A binder for this site has to meet two kinds of chemistry at once: a terminal loop rich in lysine and arginine, and a helical surface where charged side chains sit among hydrophobic ones. The target is a phage integrase N-terminal SAM-like domain-containing protein from Marinilabiliaceae, and the binder is an antibody Fv. Every structure and every change in binding described here comes from computation, and none has been measured.

Target sequence: MRKKTSLTIVERAMVLVPEFKSRAVKLEHQVVLRGQSASTLNNYIRRIALFVIHFEKLPEQVSEDEINEYLVALARDPKAPSRSSFKHMVYGLRYYYRLLGMNKKAIALPSLKQDTKLPIVLNQQELKMLFAV

Starting antibody: VH: DVKLVESGGGLVKLGGSLKLSCAASGFTLDDYDMSWVRQTPEKRLELVATIFDPDGLKYHPDTMKGRFTISRDNAKNTLYLQMSSLKSEDTALYYCARHQDDPDRAPLYWGQGTTLTVSS VL: DVVMTQTPLSLPVSLGDPASISCRSSQSILSLIFRTYLHWYLQKPGQSPKLLIYKISNRASGVPDKFSGSGSGTDFTLKISRVEAEDQGVYFCSQRHDYDTTFGGGTKLEIK

The prefixes H: and L: mark the antibody's heavy and light chains, and unprefixed residues belong to the target. Numbering runs sequentially along each chain, without a standard antibody scheme. Each step is built on and compared with the template, the best design up to that point.

## Step 1: CDR-H1 and CDR-L3

H:Asp33Tyr + L:Asp98Gly + L:Tyr99Phe is predicted to weaken binding, so the starting design remains the template. There, H:Asp33 hydrogen-bonds to Ser6, L:Asp98 lies against the similarly charged Glu11, and L:Tyr99 rests on Met14 and Val15. Glycine removes an acid from beside Glu11 but also removes packing, and the bulky tyrosine may not fit near Ser6. The variant cannot be placed reliably, so these remain guesses.

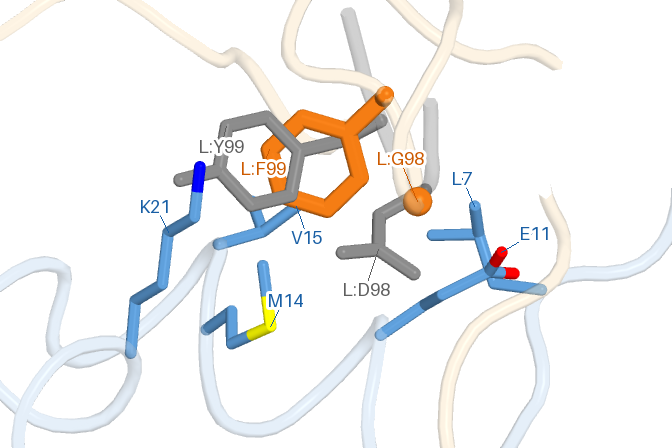
L:Tyr99Phe and L:Asp98Gly near Glu11, Met14 and Val15, with old side chains in gray, new ones in orange and target residues in blue. In every panel, a dashed line is a polar contact in that particular model; the discussion ignores those that don't recur across predictions.

## Step 2: An amide in CDR-H2

With H:Asp53Asn, the antibody is predicted to bind more tightly and becomes the template. The aspartate's salt bridge with Lys3 gives way to a hydrogen bond from asparagine to the backbone of Lys4. Asparagine is similar in shape but uncharged, and it can donate hydrogen bonds. Holding the loop's backbone may be worth more than pairing with a flexible lysine tip.

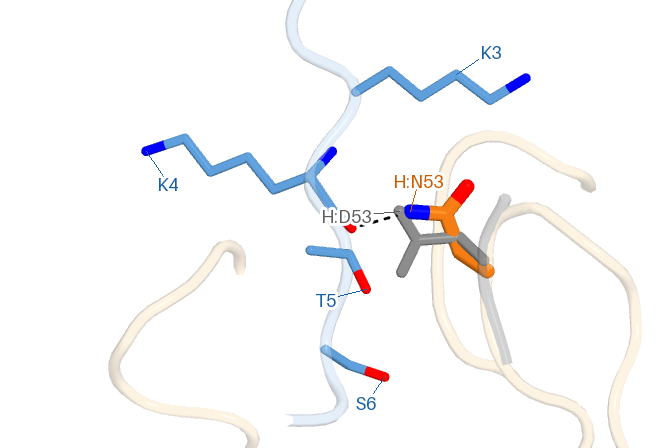
H:Asp53Asn beside Lys3, Lys4, Thr5 and Ser6.

## Step 3: Histidine in CDR-L1

L:Ile33His underperforms in silico and is dropped. The isoleucine nestles among Ala24, Glu28, Leu41 and Ile45, a largely hydrophobic patch on the helices. The variant's position on the target is uncertain, but a flat, polar ring is plausibly a poor substitute for a branched hydrocarbon here.

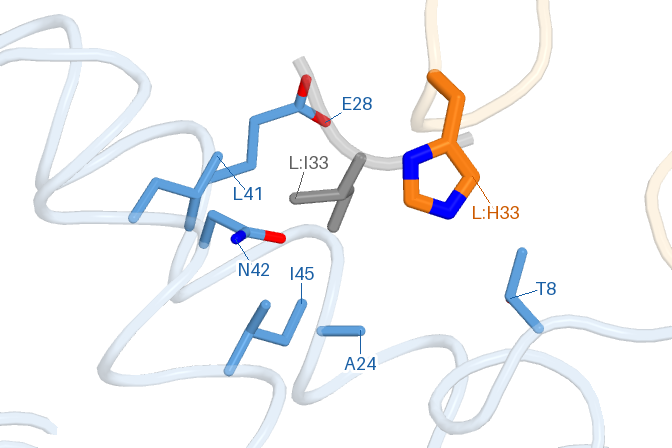
L:Ile33His among Ala24, Glu28, Leu41 and Ile45.

## Step 4: CDR-H2 and CDR-L3

H:Asn53Asp + H:Lys58Gln + L:His97Gln is predicted to bind more weakly, leaving the template unchanged. H:Lys58 only grazes Val15, as L:His97 does Lys21, whereas H:Asn53 holds the backbone of Lys4. No dependable pose emerges. Undoing the swap from step 2 is the likeliest cause, although the glutamines may contribute.

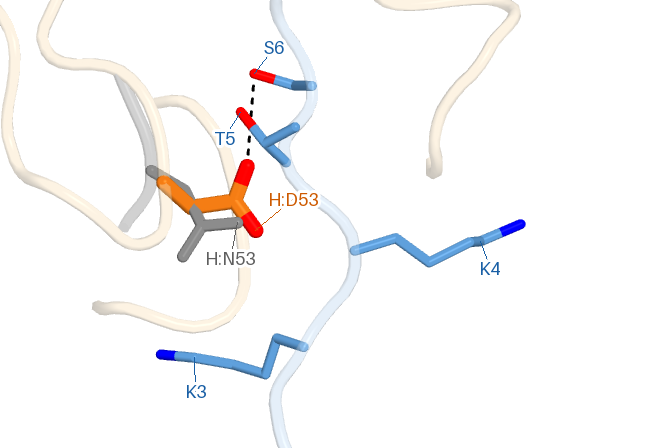
H:Asn53Asp next to the loop from Lys3 to Ser6.

## Step 5: Rings in CDR-H3 and CDR-L1

H:Arg105His + L:Leu32Tyr is predicted to weaken binding sharply and is discarded. H:Arg105 lies against Ser6, while L:Leu32 contacts Glu28 and Leu41 and hydrogen-bonds to Glu28 through its backbone. Histidine lacks arginine's reach, and tyrosine may be too large for the leucine's space. Without a trustworthy model of the complex, neither can be singled out.

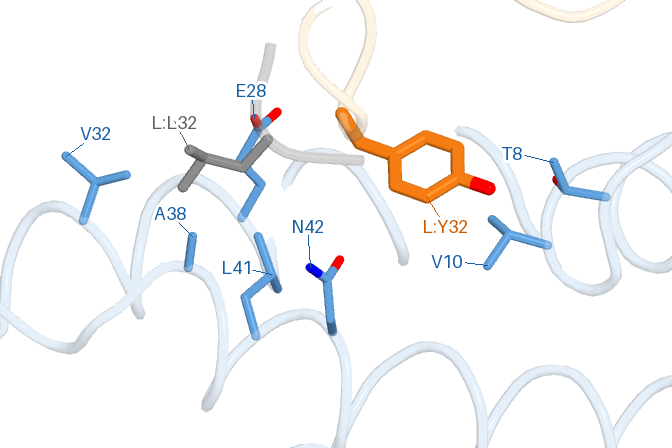
L:Leu32Tyr, overlaid on the template's pose, near Glu28, Val32, Ala38 and Leu41.

## Step 6: CDR-H1 and CDR-H2

H:Asp30Ser + H:Asn53Ile outperforms the template in silico and replaces it. H:Asp30 only brushes Lys3, and the serine makes no lasting contact. H:Ile53 gives up the asparagine's hydrogen bond, but leans on Lys4 and uses its own backbone to hydrogen-bond to Ser6. A lysine has a long hydrocarbon stem, so even a basic loop can suit a nonpolar partner. The new contacts point to the isoleucine, though the swaps are not tested separately.

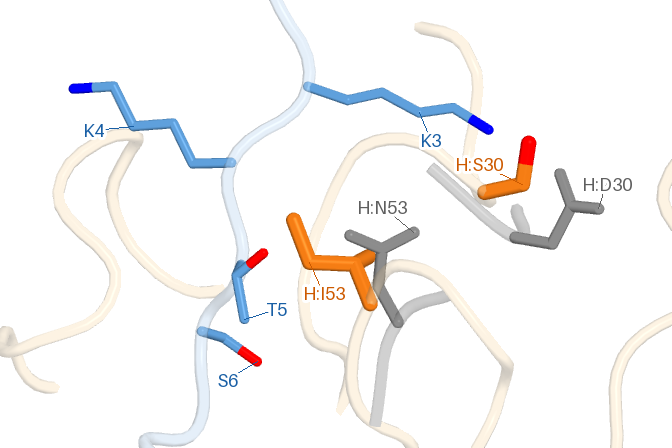
H:Asn53Ile and H:Asp30Ser alongside Lys3, Lys4, Thr5 and Ser6.

## Step 7: Leucine in CDR-L3

L:Asp98Leu leaves predicted binding essentially unchanged, and the template stays. In this template the aspartate sits close to Glu11, touches Met14 and forms a salt bridge with Lys21. Leucine fits against the same residues without a charge. Relief from repulsion and loss of the salt bridge probably cancel.

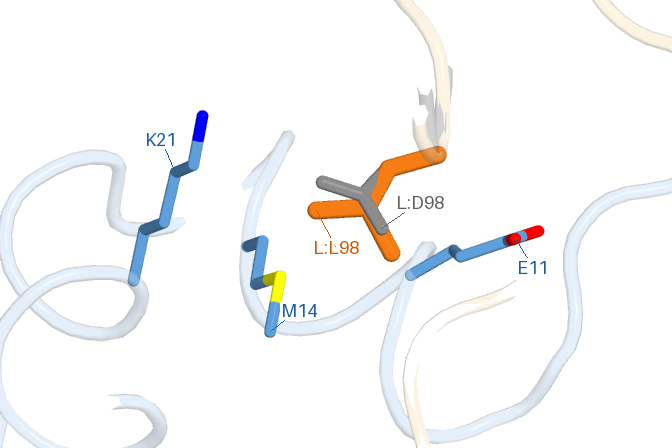
L:Asp98Leu facing Glu11, Met14 and Lys21.

## Step 8: CDR-H1, CDR-L1 and CDR-L3

H:Asp33Glu + L:Ser31Gly + L:Asp98Leu is predicted to strengthen binding, and all three swaps enter the template. H:Glu33 rests against Ser6 where aspartate made a hydrogen bond, L:Gly31 loses the serine's hydrogen bond to Glu28, and L:Leu98 sits as in step 7. Meanwhile, the backbone of H:Asp31 gains a hydrogen bond to Lys4, and H:Ile53 settles onto Ser6 with a backbone-to-backbone hydrogen bond.

Since the leucine alone changes little, the gain presumably comes from the other swaps or the combination, perhaps by seating the heavy chain more closely on the loop.

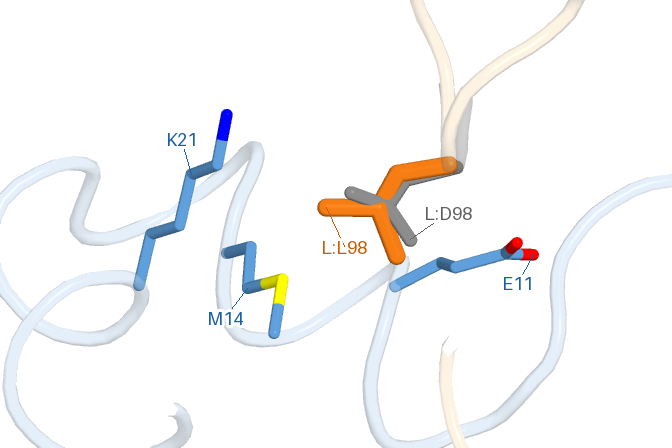
L:Asp98Leu with its target neighbors Glu11, Met14 and Lys21.

## Step 9: Methionine, asparagine and serine

H:Leu57Met + L:Leu32Asn + L:His97Ser underperforms by a wide margin in silico and is set aside. In CDR-H2, methionine preserves the leucine's contacts with Arg12, Val15 and Leu16, and L:Ser97 loses only a glancing touch on Lys21. L:Asn32 keeps the backbone hydrogen bond to Glu28 but shifts from Val32 and Leu41 to Ala38 and Leu41. Elsewhere, L:Phe34 leaves Glu28 and H:Asp31 loses its bond to Lys4. A polar amide on a hydrophobic patch is the leading suspect.

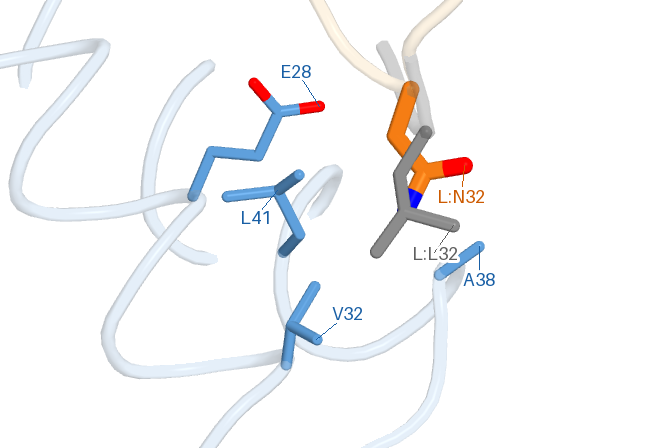
L:Leu32Asn beside Glu28, Val32, Ala38 and Leu41.

## Step 10: Reshaping CDR-H2 and CDR-L3

After H:Phe52Val + H:Leu57Tyr + L:Leu98Pro, the antibody is predicted to bind much more weakly, and the template is retained. H:Phe52 covers Leu7, H:Leu57 spans Arg12, Val15 and Leu16, and L:Leu98 lies across Glu11, Met14 and Lys21. Valine could leave a gap, tyrosine could crowd the helix, and proline could distort its loop. The pose is too uncertain to decide among them.

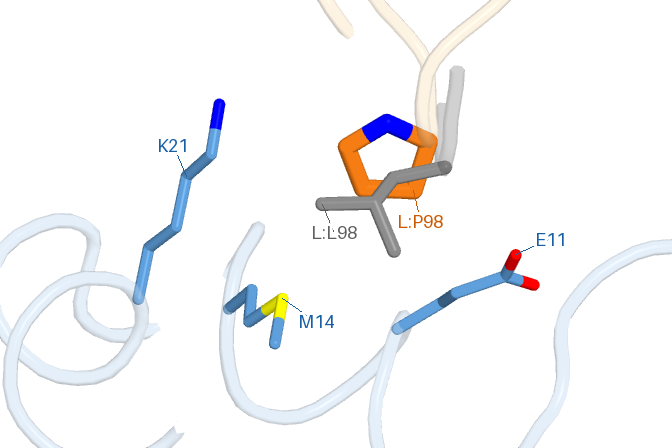
L:Leu98Pro, superimposed on the template's pose, near Glu11, Met14 and Lys21.

## Step 11: CDR-H2, CDR-H3 and CDR-L1

H:Asp55Arg + H:Asp104Ile + L:Leu30Asn is predicted to bind more tightly and takes over as the template. H:Asp55 forms a salt bridge with Arg12, whereas H:Arg55 lies against it despite their like charges. Neither H:104 nor L:30 contacts the target steadily, before or after. H:Asp31 gains a salt bridge with Arg2, while both it and H:Asp101 lose their bonds to Lys4.

Arginines can stack their flat guanidinium groups, and the other swaps might alter loop shape, but the contacts do not clearly explain the gain.

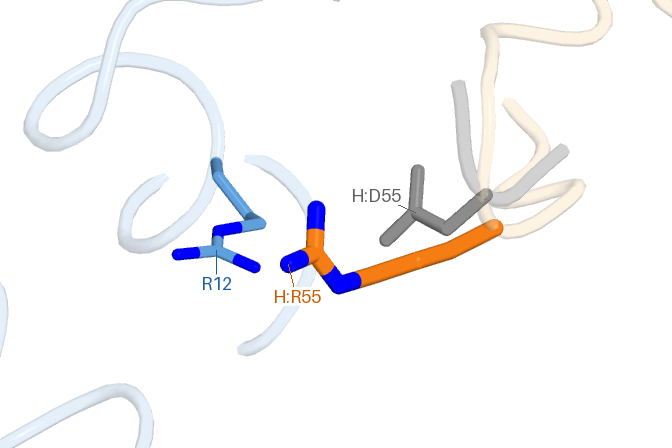
H:Asp55Arg next to Arg12.

## Step 12: The rim of the interface

H:Ser30Gln + H:Lys58Met performs about as well as the template in silico and is not adopted. Glutamine loses the serine's faint contact with Arg2, and methionine skims Val15 just as lysine does. The salt bridge between H:Asp31 and Arg2 also disappears, which suggests that it contributes little.

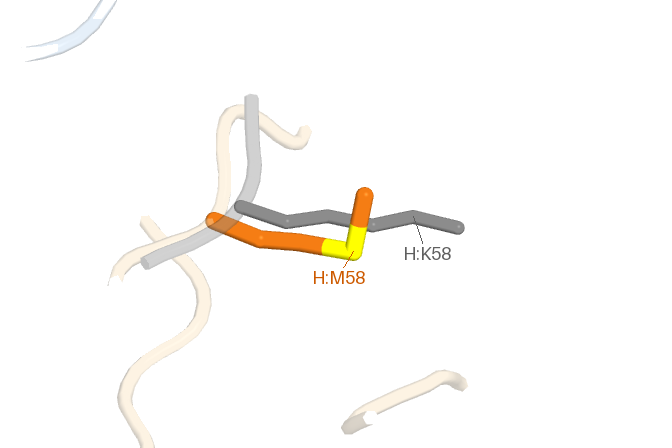
H:Lys58Met, with no target residue close enough to be drawn.

## Step 13: Leucine, glutamine and arginine

H:Glu33Leu + H:Pro54Gln + L:Leu98Arg is predicted to weaken binding greatly, so the template stands. H:Glu33 and H:Pro54 lie against Ser6 and Thr5, and replacing them changes the polarity and stiffness of the surface that holds the target's loop. L:Arg98 might pair with Glu11, but would also bring positive charge near Lys21. No reliable pose is available to test these ideas.

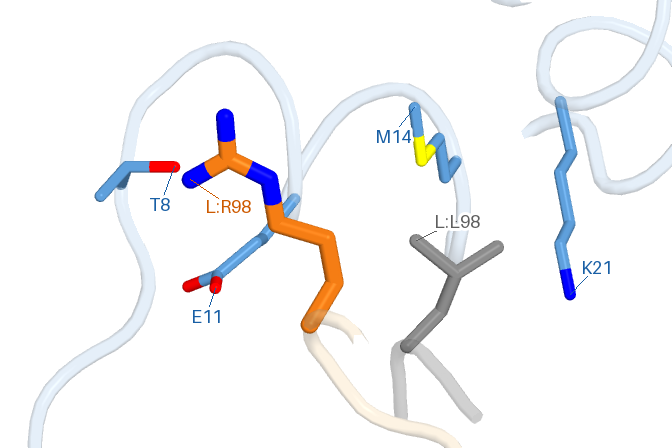
L:Leu98Arg in the vicinity of Thr8, Glu11, Met14 and Lys21.

## Step 14: Serine, histidine and leucine

H:Asp31Ser + L:Leu32His + L:Arg96Leu underperforms in silico and is not kept. H:Ser31 lets go of Arg2, and L:Leu96 loses the arginine's marginal contact with Ser6 and Leu7. L:His32 only grazes Glu28, giving up the leucine's backbone hydrogen bond and its hold on Val32 and Leu41. H:Phe52 gains contact with Ser6, but H:Arg105 loses a salt bridge with Glu11. As in steps 5 and 9, replacing L:Leu32 accompanies a loss, though never in isolation.

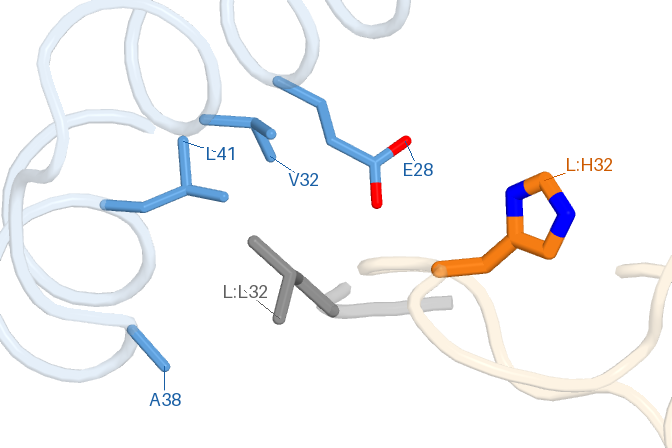
L:Leu32His near Glu28, Val32, Ala38 and Leu41.

## Step 15: Acids in CDR-H2 and CDR-L3

H:Phe52Tyr + H:Arg55Asp + L:Tyr99Glu is predicted to bind more weakly than the template, which remains in place. H:Tyr52 keeps Leu7 and reaches Val15, H:Asp55 restores the salt bridge with Arg12, and L:Glu99 stays on Val15 while pairing with Lys21. H:Pro54 also gains Lys3. However, the glutamate abandons Met14, and H:Asp31 loses Arg2. Exposed salt bridges compete with water, so the new ones may not repay the loss of an aromatic ring over Met14.

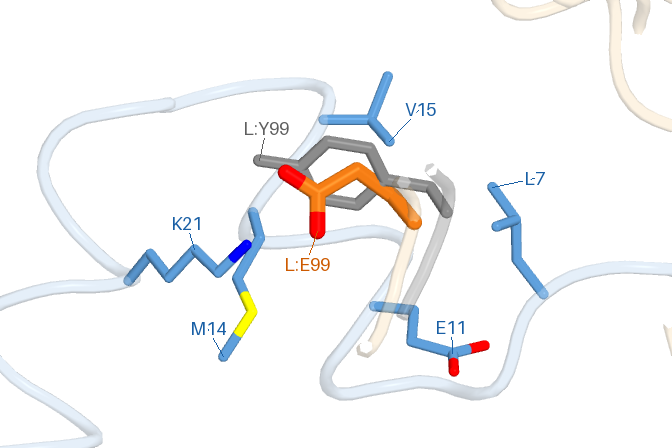
L:Tyr99Glu among Leu7, Glu11, Met14, Val15 and Lys21.

## Step 16: Tyrosine, valine and phenylalanine

H:Asp31Tyr + H:Leu57Val + L:Tyr99Phe underperforms severely in silico and is rejected. H:Tyr31 trades the salt bridge with Arg2 for a light touch on Lys3. The shorter H:Val57 keeps Val15 but no longer reaches Arg12 or Leu16. L:Phe99 adds Leu7 and Glu11 to Met14 and Val15, while H:Arg55 slips off Arg12 and L:Leu98 off Glu11. Shortening H:57 plausibly loosens the grip on this helix, although the phenylalanine, also present in step 1, may share the blame.

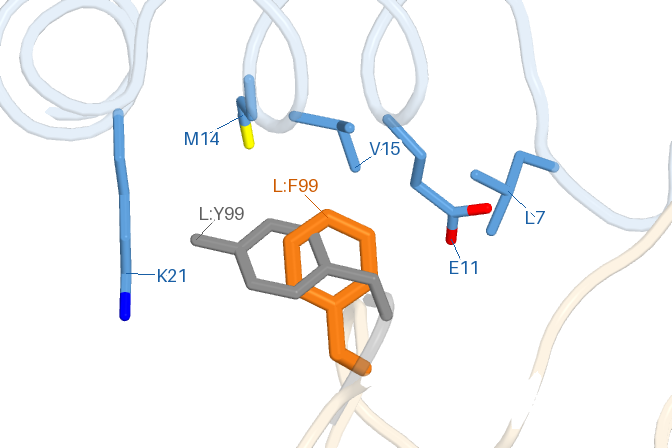
L:Tyr99Phe against Leu7, Glu11, Met14 and Val15.

## Step 17: Tyrosine in CDR-H1

H:Asp31Tyr alone makes no appreciable difference to predicted binding and is not carried forward. The aspartate's packing and salt bridge with Arg2 vanish, and tyrosine finds no stable partner. That pairing therefore looks dispensable, and the large loss in step 16 more likely stems from H:Leu57Val, L:Tyr99Phe or the combination.

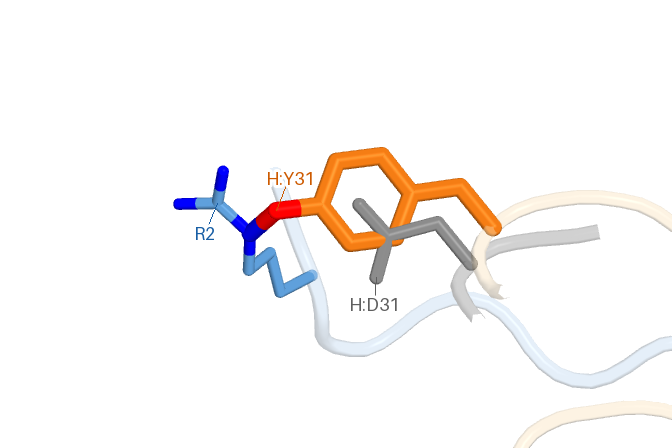
H:Asp31Tyr near Arg2.

## What the target asks of a binder

The best design overall is the template from step 11. It is predicted to bind far more tightly than the starting antibody, and its interface is modeled with confidence. It carries H:Asp30Ser + H:Asp33Glu + H:Asp53Ile + H:Asp55Arg + H:Asp104Ile + L:Leu30Asn + L:Ser31Gly + L:Asp98Leu.

Final antibody: VH: DVKLVESGGGLVKLGGSLKLSCAASGFTLSDYEMSWVRQTPEKRLELVATIFIPRGLKYHPDTMKGRFTISRDNAKNTLYLQMSSLKSEDTALYYCARHQDDPIRAPLYWGQGTTLTVSS VL: DVVMTQTPLSLPVSLGDPASISCRSSQSINGLIFRTYLHWYLQKPGQSPKLLIYKISNRASGVPDKFSGSGSGTDFTLKISRVEAEDQGVYFCSQRHLYDTTFGGGTKLEIK

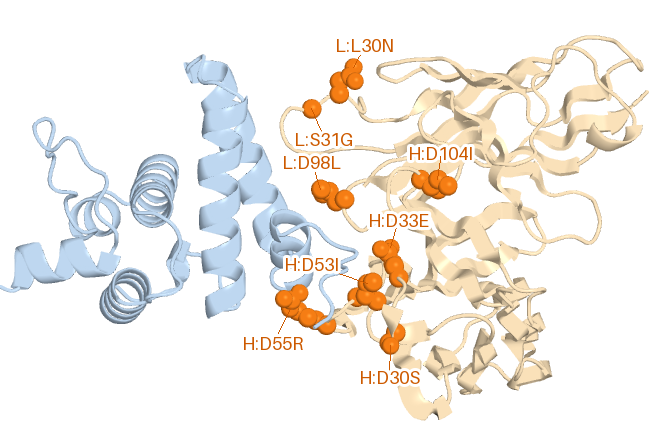
The whole final complex, with the target in pale blue, the antibody in pale orange and side chains that differ from the start as orange spheres.

Along the basic loop, the predictions favor a close fit and backbone hydrogen bonds over added negative charge. H:53 does better uncharged, and the best design places isoleucine there against Lys4, Thr5 and Ser6. H:Pro54, H:Glu33 and H:Arg105 also hold this stretch, with the arginine reaching Glu11, and the ring of H:Phe52 covers Leu7.

On the helices, the predictions favor well-sized hydrophobic side chains: H:Leu57 across Arg12, Val15 and Leu16, L:Tyr99 over Met14 and Val15, L:Phe34 on Met14 and Ala24, and aliphatic L:Leu32 and L:Ile33 around Leu41. L:98 accepts either leucine or aspartate, and H:30, H:31 and H:58 appear tolerant.

The models argue most directly against histidine at L:33 and aspartate at H:53. Evidence from combined swaps also cautions against polar or aromatic replacements for L:Leu32, a shorter side chain at H:57, and giving up hydrophobic packing to gain an exposed salt bridge.